# Fitting a nanobody to ribosome-binding factor A

We begin with a 124-residue nanobody that sits across the strands and neighboring helices of its target, bacterial ribosome-binding factor A. Every structure and binding outcome here comes from computation rather than measurement.

Target sequence: METTRQNKISRLLQKELSEIFLLQTKAMPGILISVSAVRISPDMSIARVYLSVFPSEKAEEMVKNINENMKSIRFELGTRVRHQLRIIPELKFFVDDSLDYIEKIDSLLK

Starting design: QVQLVESGGGMVQPGGSLRLSCAASGFTFDFYQDAWVRRAPGKGPEWVSTIFVVAGFIWYADSVKGRFTISRDNAKNTLYLQMNSLKPEDTALYYCARRTIDFDGDERRTRLYWGQGTQVTVSS

The predicted pose of the binder on its target:
Amino acid sequence: METTRQNKISRLLQKELSEIFLLQTKAMPGILISVSAVRISPDMSIARVYLSVFPSEKAEEMVKNINENMKSIRFELGTRVRHQLRIIPELKFFVDDSLDYIEKIDSLLK
Amino acid sequence: QVQLVESGGGMVQPGGSLRLSCAASGFTFDFYQDAWVRRAPGKGPEWVSTIFVVAGFIWYADSVKGRFTISRDNAKNTLYLQMNSLKPEDTALYYCARRTIDFDGDERRTRLYWGQGTQVTVSS
Repeated sequence: METTRQNKISRLLQKELSEIFLLQTKAMPGILISVSAVRISPDMSIARVYLSVFPSEKAEEMVKNINENMKSIRFELGTRVRHQLRIIPELKFFVDDSLDYIEKIDSLLK
Repeated sequence: QVQLVESGGGMVQPGGSLRLSCAASGFTFDFYQDAWVRRAPGKGPEWVSTIFVVAGFIWYADSVKGRFTISRDNAKNTLYLQMNSLKPEDTALYYCARRTIDFDGDERRTRLYWGQGTQVTVSS
């Protein structure tokens, strides 16, 4: 069961991580990364971050690369939220398949 | 409990415009994405557009790009679809959909909810 504080932190992380990815993908035409959800652990040590990536065939590669660069992303996150969070959680990134559903709907029409 | 209610459909001549609304109520989820999906007579569902909660990421089907605009008023919990330059092939029953994400412990759960649909008819 998540507390009100955990929910607020999850929404804050979703917002700030979305902005980080928006800025980082400006140089990657045709790539879109959205933060679909964030799950923070009860002790706030780990945040699970679910990413929707378009095109979907790039999702696994992008998420793998993002995880390999977690410390850099966590550092940038920390500079954005240092006034709101004393301790920045470790980040783990996962693929969310929300855009796959959209592509599958189009294929049903053929 | 949870509910999506579409409105704003009707009959319009080719080249005309309509604005669809989808009022959402009863949802207590922190994470979700909203979409418009349409079903033309005798056909299966066709995705039209999706909007993501954060940063307003928006995606359109090729068939509607440049003519349709999706938007959301978070204060009213209402999704919109502005449809311009309507064509006879846009004739369909239009549904709004909400994909929610929540967690049972560490397990991520997703659910897809649909409204009843609102009819759009484009004909001379």

Residues are numbered sequentially along each chain, not by an antibody scheme. In the binder's CDR1 loop, Phe31 lies between a target helix and strand. CDR2 reaches the same helix and the strand around target Ser34, while CDR3 meets target Arg39, Tyr50 and Asp96. The framework leans on the target's C-terminal helix.

Each round makes substitutions in the best design so far, the parent sequence, and is compared with it.

## Round 1: R99H/F103V

On this prediction, R99H/F103V would make binding much weaker. In the parent's CDR3, Arg99 forms a salt bridge with target Asp96, and Phe103 rests on target Ala37, Arg39 and Tyr50. The variant cannot be placed reliably. Losing the charge, the large ring or both could be responsible.

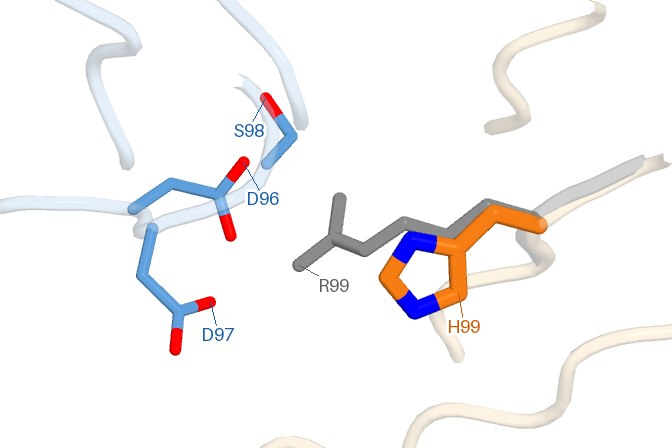
R99H, overlaid on the earlier pose, with the old side chain gray, the new one orange, and target Asp96, Asp97 and Ser98 blue. Here and below, any dashes link polar atoms that lie close in one sampled model; the text follows the consensus of the predictions, so the two can differ.

## Round 2: F52I/F103N

For binding to the target, F52I/F103N is predicted to be strongly unfavorable. The parent's Phe52, in CDR2, covers target Ser34 and Ser52, and here its ring goes along with that of Phe103. No dependable pose emerges. Flat rings may suit these strands, but we cannot separate the two losses.

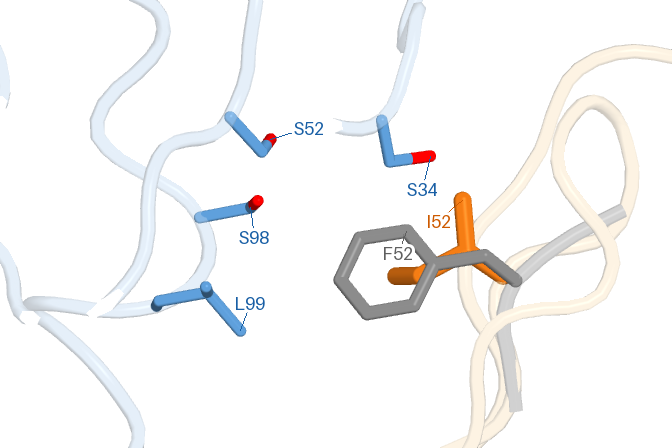
F52I, overlaid on the earlier pose, near target Ser34, Ser52, Ser98 and Leu99.

## Round 3: D30T/F31R

The model's output for D30T/F31R is severely impaired binding. In the parent, Asp30 pairs with target Arg11, and Phe31 nestles among target Ser10, Gln14 and Ser36 through Val38. The variant's placement is uncertain, but removing a negative charge and adding a positive one near target Arg11 plausibly creates repulsion.

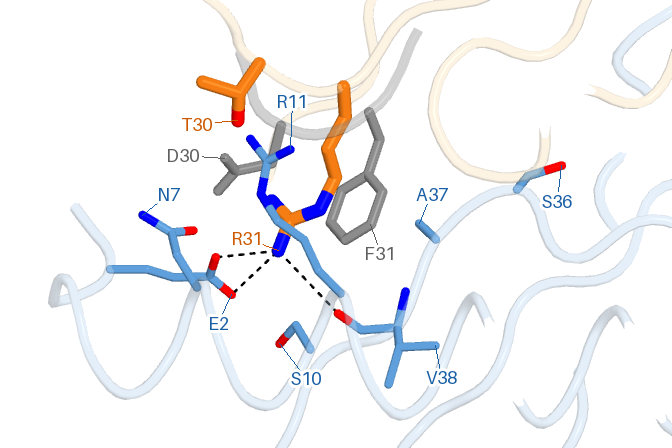
D30T/F31R with target residues including Ser10, Arg11, Ala37 and Val38.

## Round 4: G105Q

The modeled complex suggests that G105Q greatly loosens binding. The parent's Gly105, in CDR3, hydrogen-bonds through its backbone to target Arg39. With glutamine, the binder finds no convincing position. This substitution stands alone, so we can infer that the loop probably needs glycine's small size or backbone freedom.

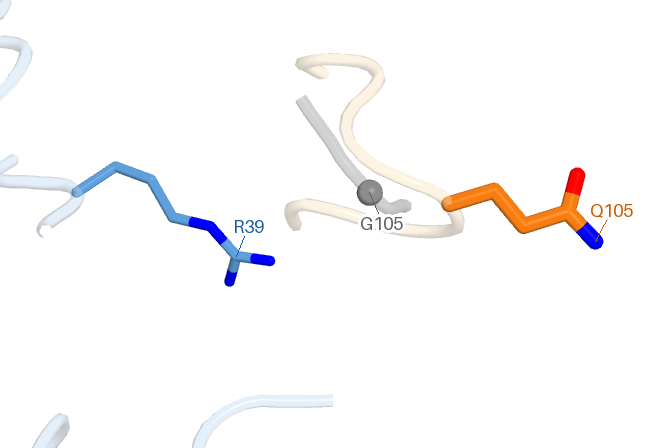
G105Q beside target Arg39.

## Round 5: V53Q

V53Q would, on this prediction, make binding much stronger. The binder's Val53, in CDR2, has no consistent partner, whereas glutamine hydrogen-bonds to target Gln14. Binder Phe31 also gains contact with target Arg11. A longer, polar side chain appears to reach a partner that valine cannot use. We carry V53Q forward.

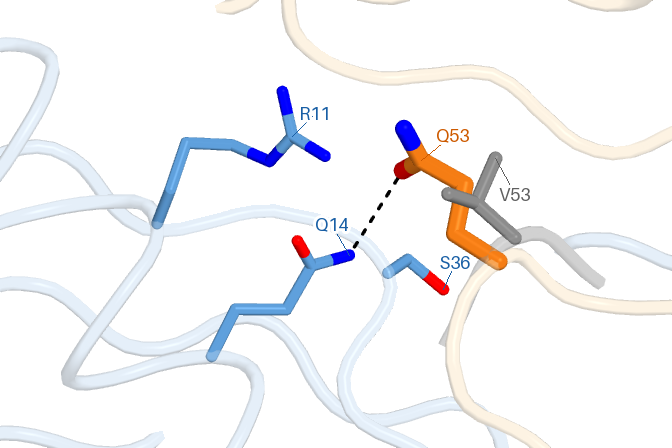
V53Q with target Arg11, Gln14 and Ser36.

## Round 6: F31N

F31N is computed to be unfavorable. The binder's Phe31 fits against target Ser10, Arg11, Gln14, Ala37 and Val38, but asparagine only skims this patch, and the bond from binder Gln53 to target Gln14 disappears. New contacts from binder Trp47 and Trp59 apparently cannot make up for the missing ring, so Phe31 stays.

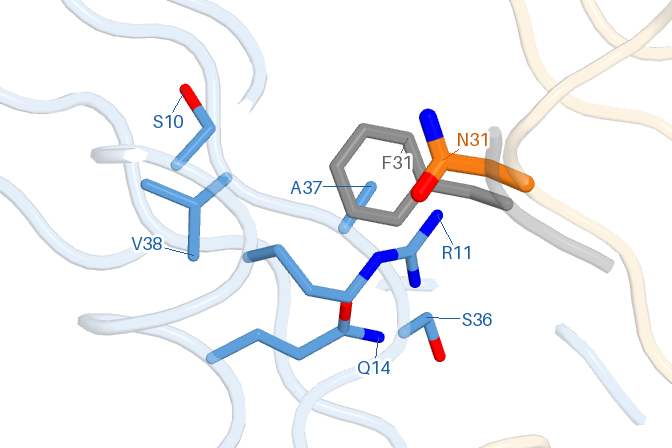
F31N among target Ser10, Arg11, Gln14 and Ser36 through Val38.

## Round 7: R108K/L112M

For R108K/L112M, the model gives improved binding. In CDR3, Lys108 keeps arginine's contact with target Tyr50 and its salt bridge to target Asp96. Met112 stays on target Tyr101, though here without leucine's contact to target Leu108, and binder Ala35 now meets that tyrosine too. These small differences do not clearly explain the gain. Both substitutions enter the parent sequence.

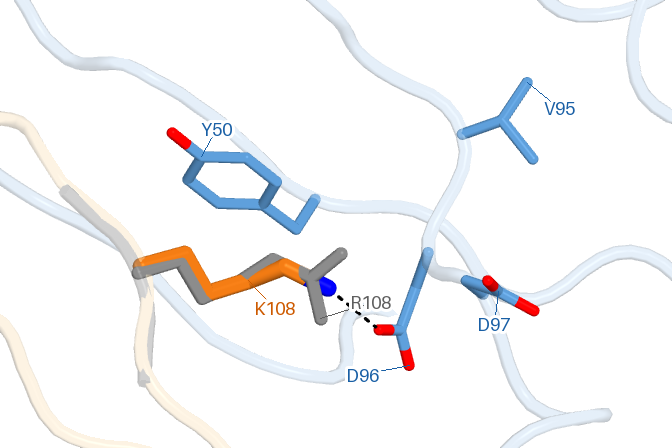
R108K with target Tyr50, Val95, Asp96 and Asp97.

## Round 8: F52Y/R99N

In the modeled complex, F52Y/R99N loosens binding sharply. Binder Tyr52 keeps the old serine contacts and adds target Phe54. Binder Asn99 hydrogen-bonds to target Ser98 and touches Leu99, but arginine's bridge to target Asp96 is gone. The pose shifts, and CDR1 loses target Asn7 and Ser10. The lost charge is a reasonable suspect, though the tyrosine may contribute.

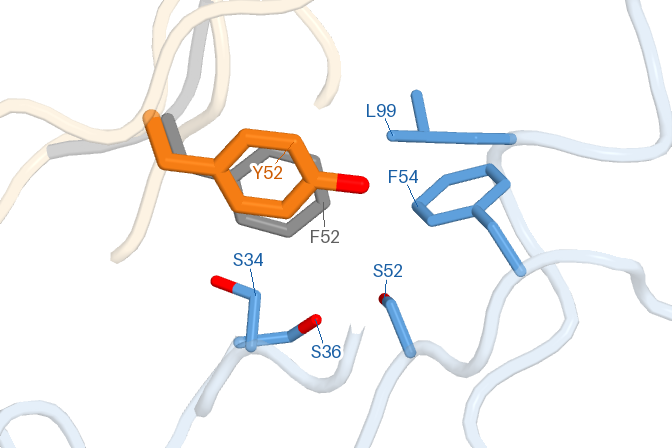
F52Y near target Ser34, Ser36, Ser52, Phe54 and Leu99.

## Round 9: F57P/I58T

On this prediction, F57P/I58T would make binding stronger. In CDR2, Phe57 spans target Ser18, Leu22, Ile33 and Ser34, while proline rests on target Leu32 instead. Binder Thr58 grazes that leucine, where isoleucine had no lasting contact. The contacts alone do not explain the improvement; perhaps proline steadies the loop. We keep both substitutions.

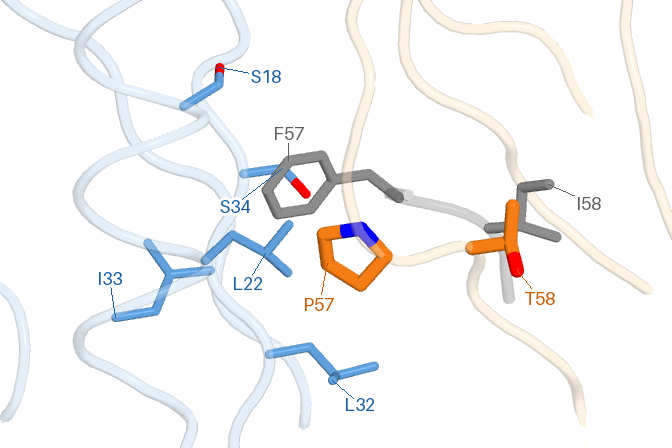
F57P/I58T with target Ser18, Leu22, Leu32, Ile33 and Ser34.

## Round 10: F31I/G105Y

The prediction for F31I/G105Y is strongly unfavorable. The parent's Phe31 lies against target Arg11, Gln14, Ala37 and Val38, and its Gly105 bonds to target Arg39. We have no trustworthy pose for the variant. Replacing either residue alone was costly earlier, so both changes may matter.

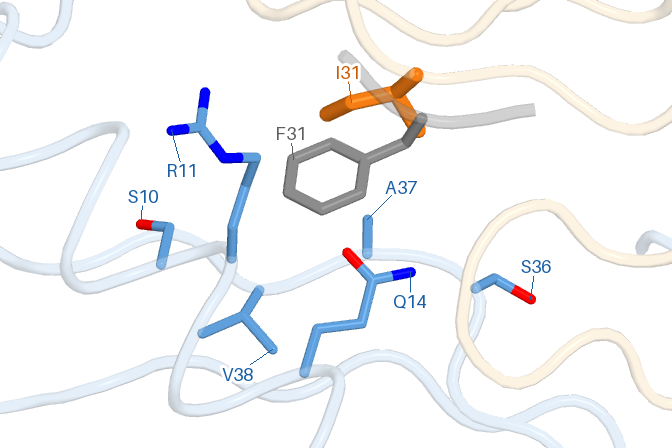
F31I with target Ser10, Arg11, Gln14 and Ser36 through Val38.

## Round 11: F31N/M112F

The model returns greatly impaired binding for F31N/M112F. Of the ring's partners, binder Asn31 retains only target Ala37. Binder Phe112 touches target Tyr101 and Leu108, as methionine does in the current parent. Other losses include a salt bridge from the binder's framework Arg39 to target Asp106. F31N probably contributes, given round 6, but M112F may add to the cost.

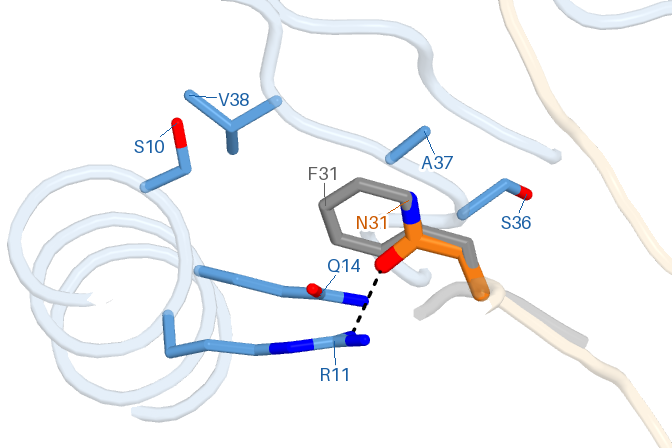
F31N beside target residues including Arg11, Gln14, Ala37 and Val38.

## Round 12: K108P

The modeled complex suggests that K108P loosens binding relative to the parent sequence. Proline still touches target Tyr50 but cannot reproduce lysine's salt bridge to target Asp96. Since both arginine and lysine make that bridge, positive charge seems useful here, although proline may also strain CDR3.

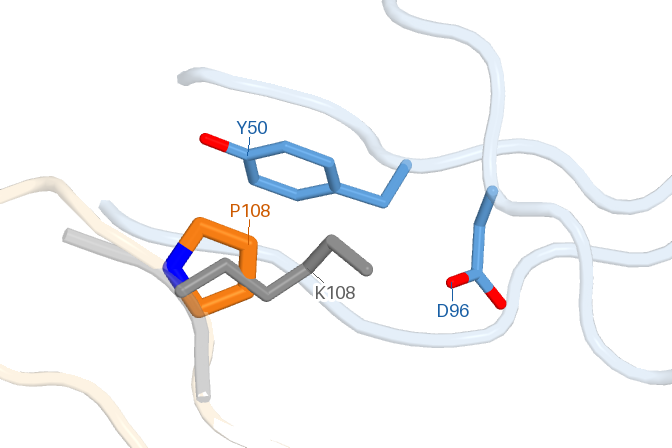
K108P with target Tyr50 and Asp96.

## Round 13: V54Y/A55S

V54Y/A55S would leave predicted binding about the same. In CDR2, Tyr54 keeps valine's contacts with target Gln14 and Lys15 but loses Ser18. Binder Ser55 brushes target Ser18, as alanine does, along with Glu19 and Leu22. These look like roughly even trades, and the parent sequence stays.

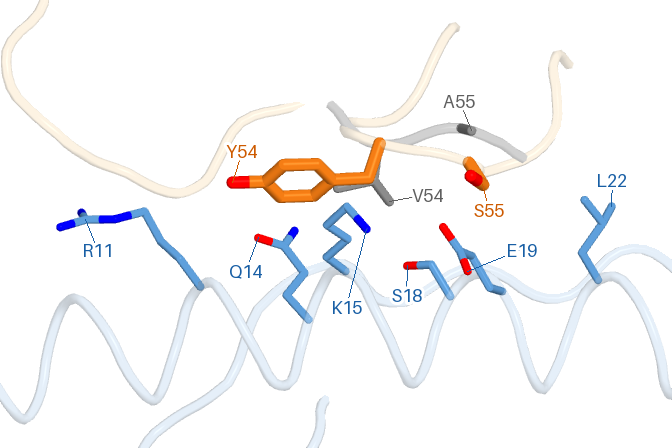
V54Y/A55S alongside target residues including Gln14, Lys15, Ser18, Glu19 and Leu22.

## Round 14: F31V/G105R

Against this target, F31V/G105R is computed to be highly unfavorable. Binder Val31 reaches only target Ala37, and binder Arg105 loses glycine's bond to target Arg39 without finding a stable partner. The bond from binder Gln53 to target Gln14 also goes. Valine may underfill its site, while arginine brings bulk and like charge toward target Arg39.

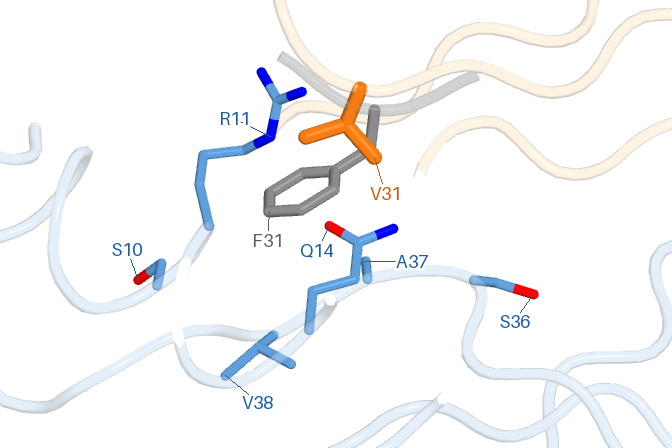
F31V among target Ser10, Arg11, Gln14 and Ser36 through Val38.

## Round 15: A35V/F103V

Model output for A35V/F103V shows severely impaired binding. Binder Val35 sits more firmly on target Tyr101 than alanine does. Binder Val103 keeps target Arg39 and Tyr50 but loses Ala37, and a backbone bond to that arginine now comes from Val103 instead of Gly105. The ring may help organize CDR3, although neither substitution is tested alone.

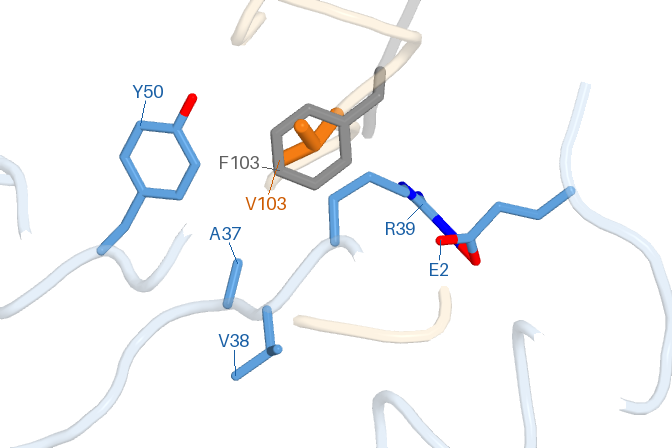
F103V with target residues including Ala37, Val38, Arg39 and Tyr50.

## Round 16: Q53E

As modeled, Q53E loosens binding. The binder's glutamine hydrogen-bonds to target Gln14, whereas glutamate makes only glancing contact. Binder Arg99 also loses its bond to the backbone of target Asp97. Glutamate has the same reach but is charged and lacks a hydrogen-bond donor, which suggests that the neutral amide matters.

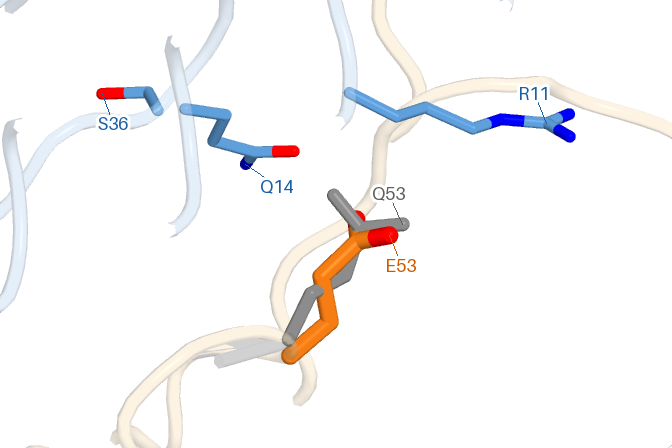
Q53E near target Arg11, Gln14 and Ser36.

## Round 17: Q53N/P57W

On this prediction, Q53N/P57W would make binding much weaker. Binder Asn53 keeps an amide but loses the bond to target Gln14, probably because it is shorter. Binder Trp57 adds target Ile33 to proline's contact with Leu32, yet binder Trp47, Phe52 and Arg99 lose contacts along target Asp97 to Leu99. Either substitution could contribute.

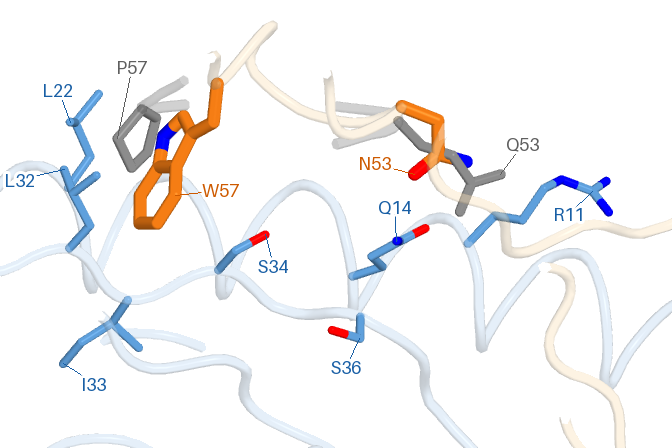
Q53N/P57W with target residues including Gln14, Leu32 and Ile33.

## Round 18: A55H

A55H has essentially no predicted effect on binding. The binder's Ala55 scarcely reaches target Ser18, while histidine hydrogen-bonds to target Glu19 and lies against Leu22. The new bond may only repay the cost of displacing water from these polar groups. We keep alanine.

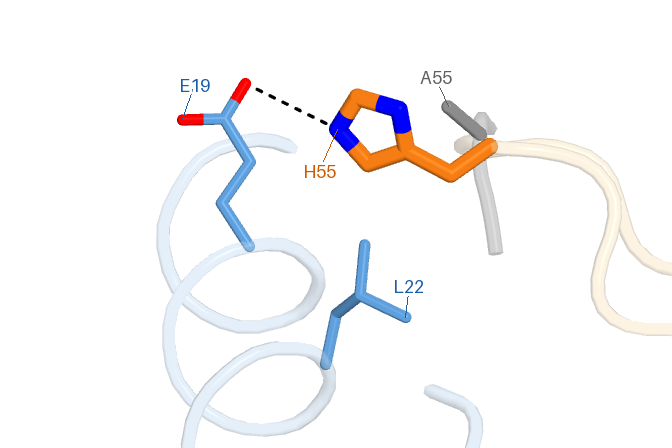
A55H beside target Glu19 and Leu22.

## What this target wants from a binder

The best design is the one from round 9, carrying V53Q/F57P/I58T/R108K/L112M. Its predicted binding is far better than the starting design's, and its interface is modeled with confidence.

Final design: QVQLVESGGGMVQPGGSLRLSCAASGFTFDFYQDAWVRRAPGKGPEWVSTIFQVAGPTWYADSVKGRFTISRDNAKNTLYLQMNSLKPEDTALYYCARRTIDFDGDEKRTRMYWGQGTQVTVSS

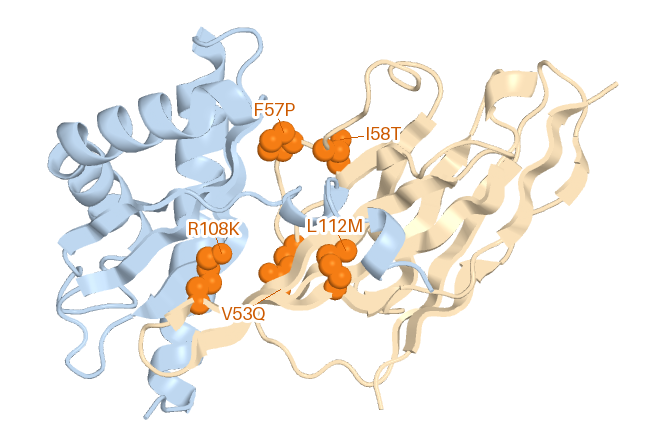
The whole final complex, with the target pale blue, the binder pale orange, and side chains that differ from the start as orange spheres.

The predictions favor phenylalanine at binder position 31, between the target's helix and strand, and glutamine at 53, with the length and amide to bond to target Gln14. They favor glycine at 105, beside target Arg39, and a positive side chain at 108, facing target Asp96. Single substitutions support each of these choices.

They also favor keeping binder Arg99 near target Asp96, and binder Phe52 and Phe103 on the strands, though that evidence comes from paired changes. Likewise, binder Pro57 with Thr58, and Lys108 with Met112, are supported as improvements only in pairs. The framework's Val37, Pro45, Trp47, Tyr95 and Trp114 cover the hydrophobic face of the target's C-terminal helix, but no round varies them. Binder positions 54 and 55 tolerate the changes tried.

What the predictions discourage is shrinking the rings at binder positions 31 and 103, removing the positive charges facing target Asp96, shortening or charging binder Gln53, and giving binder position 105 a bulky side chain.